Designing a minibinder against a bacterial ABC transporter domain-containing protein

A methionine sits on a target helix, among the leucines of a greasy surface next to a beta strand. It belongs to a bacterial ABC transporter domain-containing protein, approached here with a 67-residue minibinder. All structures and effects below come from a computational model and remain experimentally unverified.

The target sequence: MKSIVVKNLSKYFRVYKKEPGIAGSLKSLFHRKHYDSKAVDNISFEIEEGELIGFIGPNGAGKTTTLKCLSGLLFPTSGEVSVLGHKPFERKKEFLKQISLVMGQKNQLWWDLPPMESFLLNKEIYQVNDDTFKKTLDELVSLLEVEEVLNIQVRNLSLGQRMKCELIASLLHRPKVLFLEVISKLSSV

The starting binder: MSVEDEIAFIITQIIYLLSRRAGLSAEEARERAEKVQERLEEAAESEDGSLFRINLATGDIEFLDDQ

Modelled complex:
């Protein structure tokens, strides 16, 4: 069974060039030149149910743009995207409750508060009922062995403890699809 | 700790979690996560980048080199 179906997906961005030599003229505002940068150019693929998709590599590759289209953060220029039977860019609550996106350098945890406060906020944002929230939290905390740090301010956690709590925060609403974006600085070492 | 190390740690924790849910012991899940981390570090050295997918039932990882 397919959880993700992509047909002829394209996404491009209009890039405007700077035009020299026309300082202080209103006319220069009407003579901007541009070209289309095709970040994704007509790709098609399918992902089976029960799979997670991620990217590792340099920033700016078309695969990052593809992940954003799949998670509903970007609207495709053309083509069709279906995730769990939804069009992601419509960003319906039913769809958003079933997915999670974990991106490098994006933190869900509030630095000056314990992780539990951020978990409780996510519970409200995703409208997770009390029983499901408690069961999911208890399981994740036990499996990742972070019971002792839930009430310690995030800024005082080790990197490993913080990363485990970031993962818990991304899973508390029990998503069916998890998107991971791993951006490396560059290339061959 | 580099950004690549932080993200690799997150992925290895996901693999650990999936392995424990699949019934593996803590030691077995840890060993599996360590092997995945080694493969992720190798893939991170790639100039072209790689898409990968993880089977949520098994924790198996596959790098999608076809483009």
């Amino acid at each position: 069974m397919k959880s993700i179906v992509v047909k002829n997906l394209s996404k491009y961005f209009r890039v405007y060039k700077k035009e020299p030599g026309i300082a202080g003229s209103l006319k220069s505002l009407f003579h901007r030149k541009h070209y289309d940068s095709k970040a994704v150019d007509n790709i098609s693929f399918e992902i089976e149910e029960g799979e997670l998709i991620g990217f590792i590599g340099p920033n700016g590759a078309g695969k990052t743009t593809t992940l954003k289209c799949l998670s509903g953060l970007l609207f495709p220029t053309s083509g069709e995207v279906s995730v769990l039977g939804h069009k992601p860019f419509e960003r319906k609550k039913e769809f958003l409750k079933q997915i999670s996106l974990v991106m490098g350098q994006k933190n869900q945890l509030w630095w000056d508060l314990p992780p539990m406060e951020s978990f409780l906020l996510n519970k409200e944002i995703y409208q997770v009922n009390d029983d499901t929230f408690k069961k999911t939290l208890d399981e994740l905390v036990s499996l990742l062995e972070v019971e002792e740090v839930l009430n310690i301010q995030v800024r005082n956690l080790s990197l490993g403890q913080r990363m485990k709590c970031e993962l818990i925060a991304s899973l508390l609403h029990r998503p069916k699809v998890l998107f991971l974006e791993v951006i490396s600085k560059l290339s061959s070492v | 700790m580099s950004v690549e190390d932080e993200i690799a740690f997150i992925i290895t924790q996901i693999i650990y979690l999936l392995s424990r849910r699949a019934g593996l012991s803590a030691e077995e899940a840890r060993e599996r996560a360590e092997k995945v981390q080694e493969r992720l570090e190798e893939a991170a050295e790639s100039e072209d980048g790689s898409l990968f997918r993880i089977n949520l039932a098994t924790g198996d990882i596959e790098f999608l080199d076809d483009q």

That methionine is M163. The binder's first helix lies across it and its neighbors, while binder residues 50 to 54 form a strand paired with the target's L52 to I56. Each variant is built on, and compared with, the current lead, initially the starting binder.

What happens with L51I, where the binder's strand leucine rests against target F55 and K63? The variant ranks about level, so leucine stays. Isoleucine keeps both partners and adds target I53, apparently an even trade between similar hydrophobic side chains.

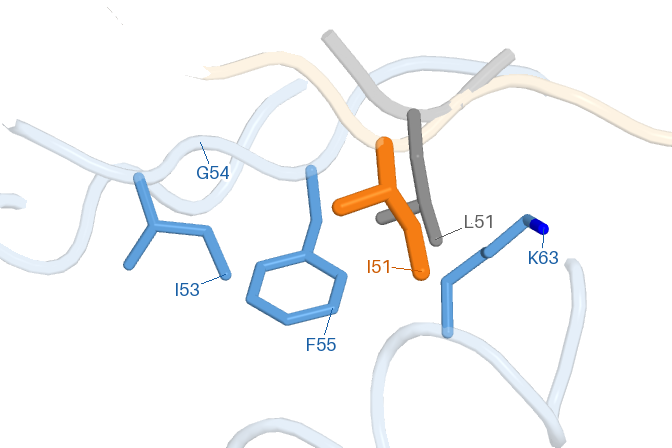
L51I beside target I53, F55 and K63, with the old side chain gray, the new one orange and target residues blue. Throughout, dashed lines are the polar contacts of just the one model drawn; only those that persist from model to model count as bonds in the text.

How about L56M with F63L? Binder L56 touches target G50, E51 and L52 and makes a backbone hydrogen bond to G50, while binder F63 has no lasting contact. Predicted affinity is essentially unchanged, and neither swap is kept. Methionine touches only G50 but preserves the hydrogen bond, which may matter more, and L63 also stays clear of the target.

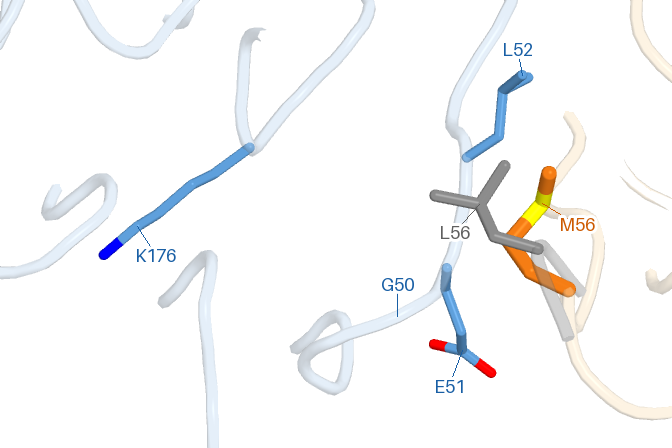
L56M with target G50, E51 and L52.

What does F52M do, given that this binder ring lies over target G54, F55 and I56? The swap is computed to be neutral and is set aside. Methionine loses F55 but retains I56 and the backbone bond to G54, suggesting that an aromatic ring is optional.

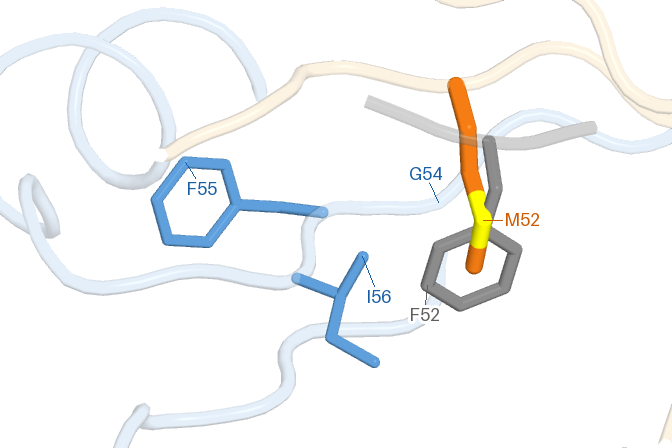
F52M with target G54, F55 and I56.

What follows from E6Q and I10Y in the first helix, where E6 touches target L159 and I10 touches M163? The variant ranks higher and becomes the current lead. Q6 now meets M163, and Y10 spans target V102, M163 and L167. Removing a charge beside greasy residues could help, as could the ring's wider reach, but this variant cannot separate the two.

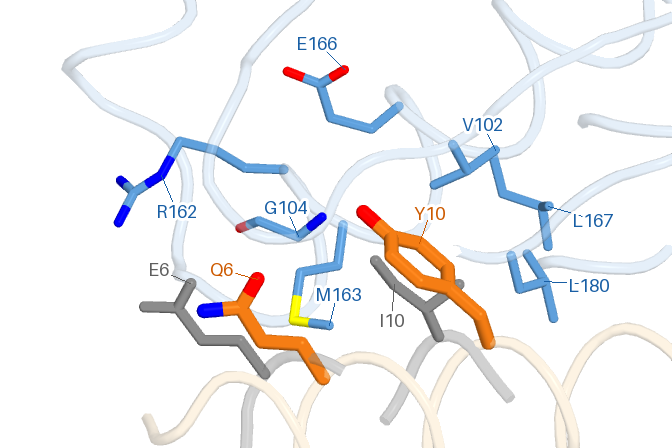
I10Y and E6Q with target V102, M163 and L167.

What if that tyrosine, lying against V102, M163 and L167, is exchanged through Y10N? Predicted binding holds steady, and the lead keeps Y10. Asparagine only grazes target V102, G104 and M163, so the ring's broad contact seems to contribute little.

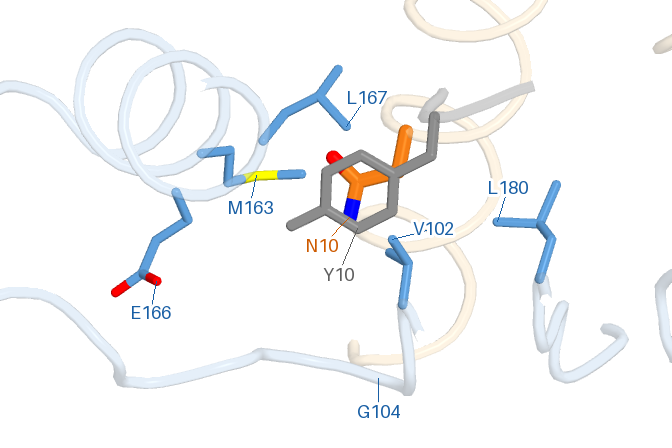
Y10N with target V102, G104 and M163.

How does V3P fare, replacing a binder valine that just brushes target I183? It ranks alongside the lead and is not adopted. Proline settles against target Q105, and probably causes little strain because a helix's first turn accommodates it well.

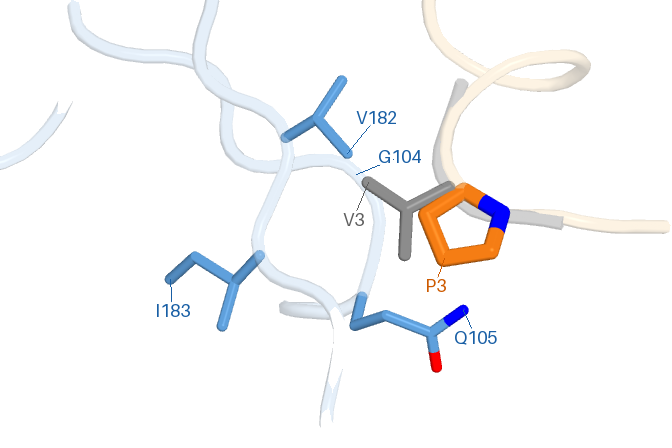
V3P with target Q105, V182 and I183.

What about S50H, at a binder serine whose backbone hydrogen-bonds to target I56? The computed effect is negligible, so serine remains. Histidine makes the same bond, as expected of an interaction between main chains.

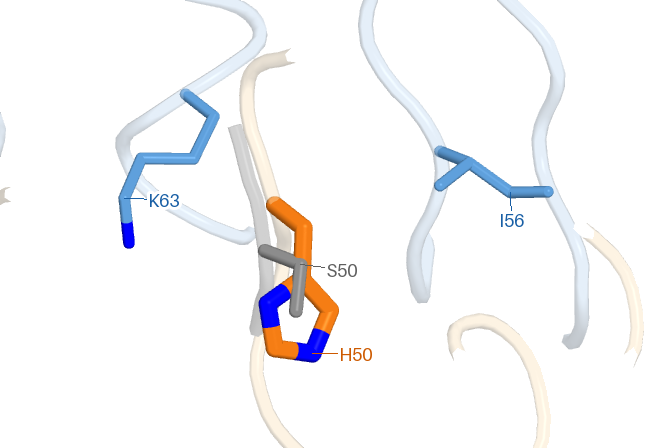
S50H with target I56 and K63, the old binder overlaid on the new pose.

Does A44Y change anything, when this alanine in the binder's second helix makes only glancing contact with target I56? Predicted affinity hardly moves, and the swap is dropped. Tyrosine leans more fully on I56, but covering that residue further seems to earn nothing.

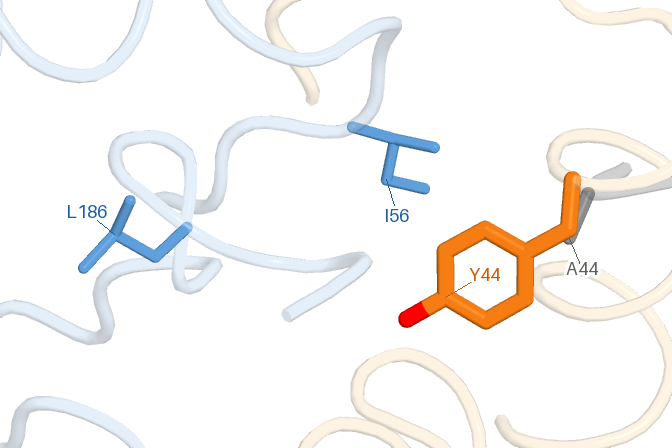
A44Y with target I56 and L186.

And A44E with E47Q, where the alanine skims target I56 and the loop glutamate skims P58? The pair is computed to be neutral and is left behind. E44 lies against I56, while Q47 stays at the fringe of P58. Both positions are probably exposed enough to tolerate a change of charge.

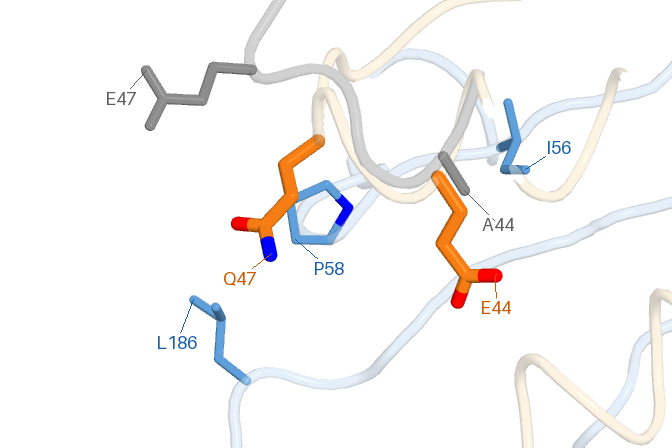
A44E and E47Q with target I56 and P58.

What comes of S50D and N55T, given the serine's backbone bond to target I56 and the asparagine's faint contact with target G50? The ranking stays much the same, as does the lead. Both interactions persist, again suggesting that position 50 works through its backbone.

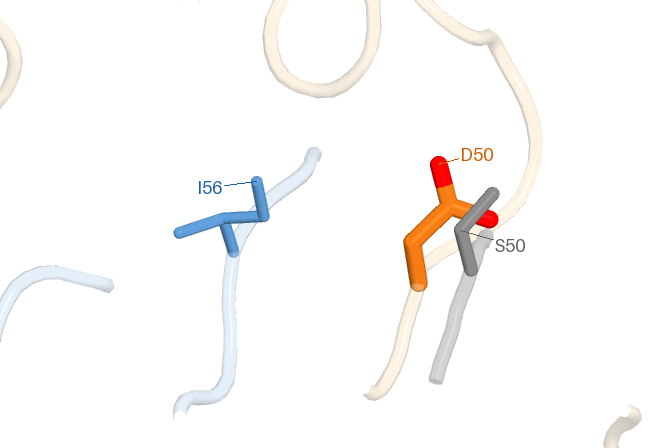
S50D with target I56.

How does V3E compare, at the valine that lightly touches target I183? It is predicted to leave binding about where it was, and is not retained. Glutamate reaches target V182, but neither it nor proline improves on valine, so this position looks peripheral.

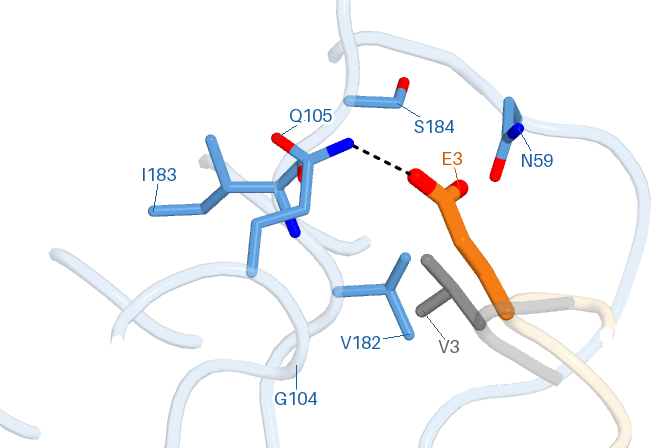
V3E with target V182, I183 and S184.

What happens when L51Y and F52V come together? In the lead, L51 touches target I53 and F55, and F52 covers G54, F55 and I56. The variant ranks about equal and goes no further. Y51 retains F55, while V52 retains I56 and the backbone bond to G54. Both residues suit beta strands, which may keep the pairing secure with less side-chain contact.

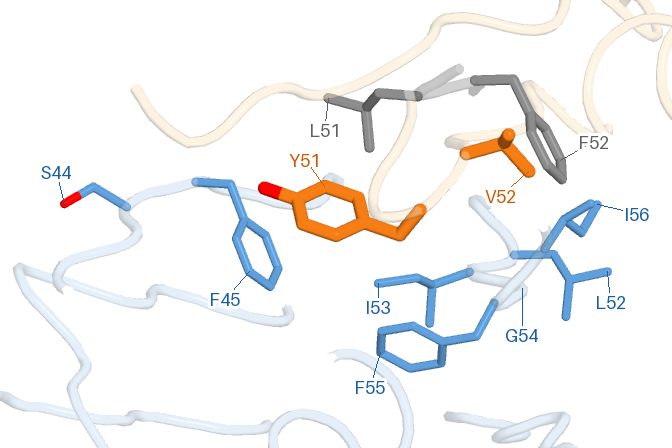
F52V and L51Y with target I53, G54, F55 and I56.

What is the effect of D48Y with R53E? Binder D48 has no persistent partner on the target, and R53 forms a salt bridge with target E51. The pair is predicted to diminish binding and is discarded. Y48 also finds no partner, while E53 puts a negative charge near E51. Repulsion is the likely cause, although the loop swap may contribute.

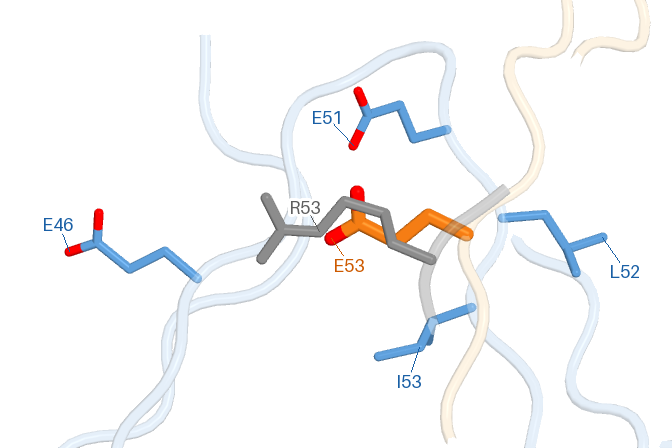
R53E with target E46, E51 and I53.

How do L17M and E47D fare, with binder L17 nestled among target L140, L143 and L144 and E47 just reaching P58? Predicted affinity stays level, and the lead stands. Methionine meets the same leucines and aspartate still grazes P58, so the leucine patch appears to accept either hydrophobic side chain.

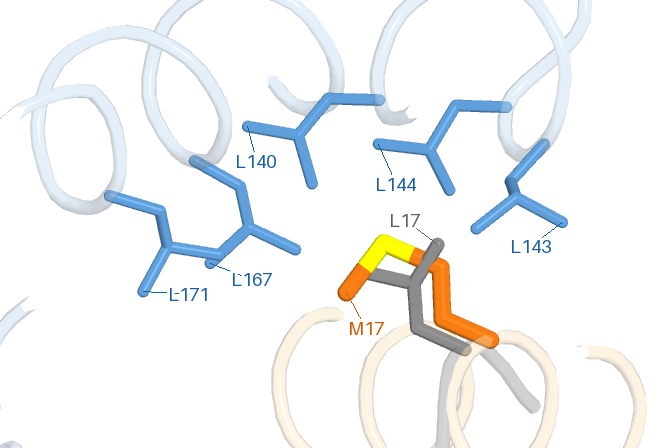
L17M with target L140, L143 and L144.

What about Y16A with F52L, where binder Y16 brushes target L143 and F52 spans G54 to I56? The combination is computed to be unfavorable and is not kept. Alanine loses the target, leucine touches only G54, and binder L56 loses its backbone bond to G50. Methionine and valine at 52 both kept contact with I56, so losing it may matter, though Y16A could also be responsible.

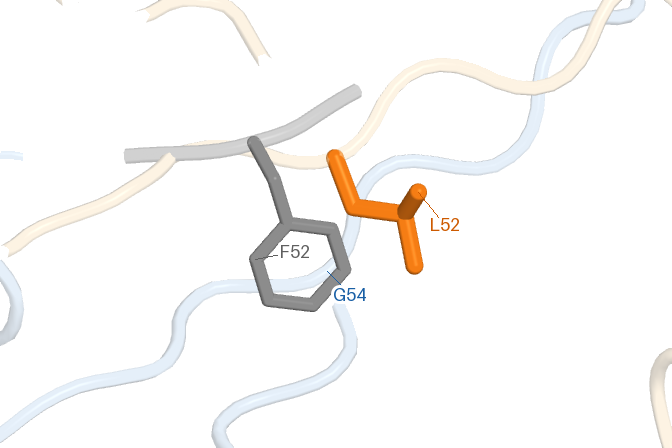
F52L with target G54, the old binder overlaid on the new pose.

What do R53N and I54V bring? Binder R53 holds the salt bridge to target E51, and I54 lies against target L52 and bonds to its backbone. Predicted affinity increases greatly, and this variant becomes the current lead. The salt bridge is gone, N53 rests against target I47 and I53, and V54 preserves the pairing with L52. In the first helix, binder L17 gains target L167 and L171, though I11 and I14 lose some contact. The shorter side chains may let the binder seat differently, but neither swap can be credited alone.

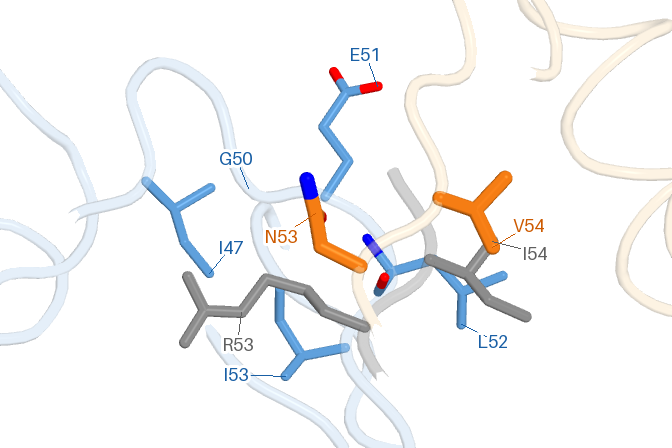
R53N and I54V with target I47, E51, L52 and I53, the old binder overlaid on the new pose.

What does Y10I do, restoring the original residue where tyrosine now touches target V102, G104 and M163? It is predicted to boost binding and is carried forward. Isoleucine only grazes M163, while binder R21 gains target L140, and these contacts do not readily explain the gain. Together with the neutral Y10N, this suggests that the ring is unnecessary and that the earlier improvement may have come from E6Q.

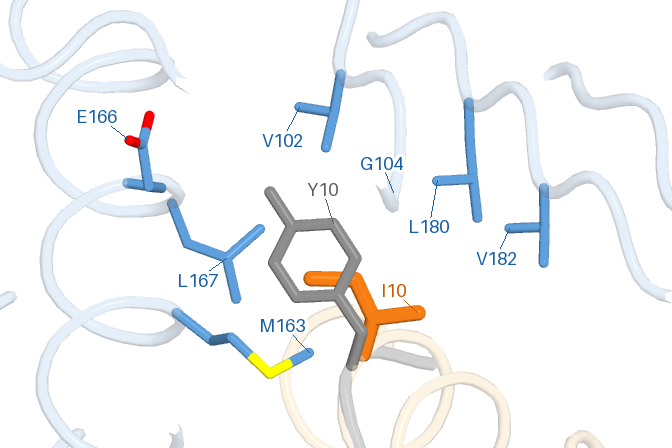
Y10I with target V102, G104 and M163.

This last variant is the best overall. It carries E6Q, R53N and I54V, ranks far higher than the start, and has a confidently predicted interface.

Its sequence: MSVEDQIAFIITQIIYLLSRRAGLSAEEARERAEKVQERLEEAAESEDGSLFNVNLATGDIEFLDDQ

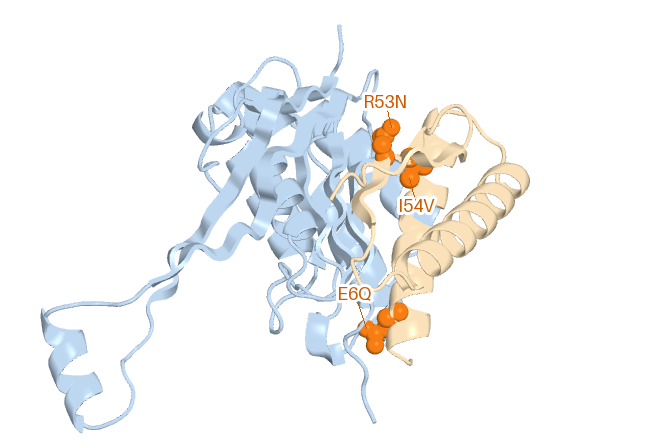
The final complex, with the target pale blue, the binder pale orange and side chains that differ from the start as orange spheres.

The predictions favor a binder that pairs a strand with the target and lays a helix over its hydrophobic surface. On the strand, backbone bonds from binder positions 50, 52 and 54 to target I56, G54 and L52 persist through varied swaps. Position 51 suits a hydrophobic or aromatic side chain against target F55, and position 52 one that reaches I56. The largest predicted gain comes with neutral asparagine at 53 and compact valine at 54 together, so the salt bridge to target E51 appears dispensable.

On the helix, the favored design has uncharged glutamine at 6 beside target L159 and M163, isoleucine instead of tyrosine at 10, and leucine at 17 in the leucine patch, where methionine also fits. Binder I7, F9 and I14 supply further hydrophobic contact and R21 pairs with target E139, though none of these was varied.

The predictions argue against a negative charge at 53 near target E51, and against leucine at 52 combined with alanine at 16, with the caution that both lessons come from paired swaps. The changes tried at binder positions 3, 44, 47 and 50 bring no predicted benefit, even when they add contact.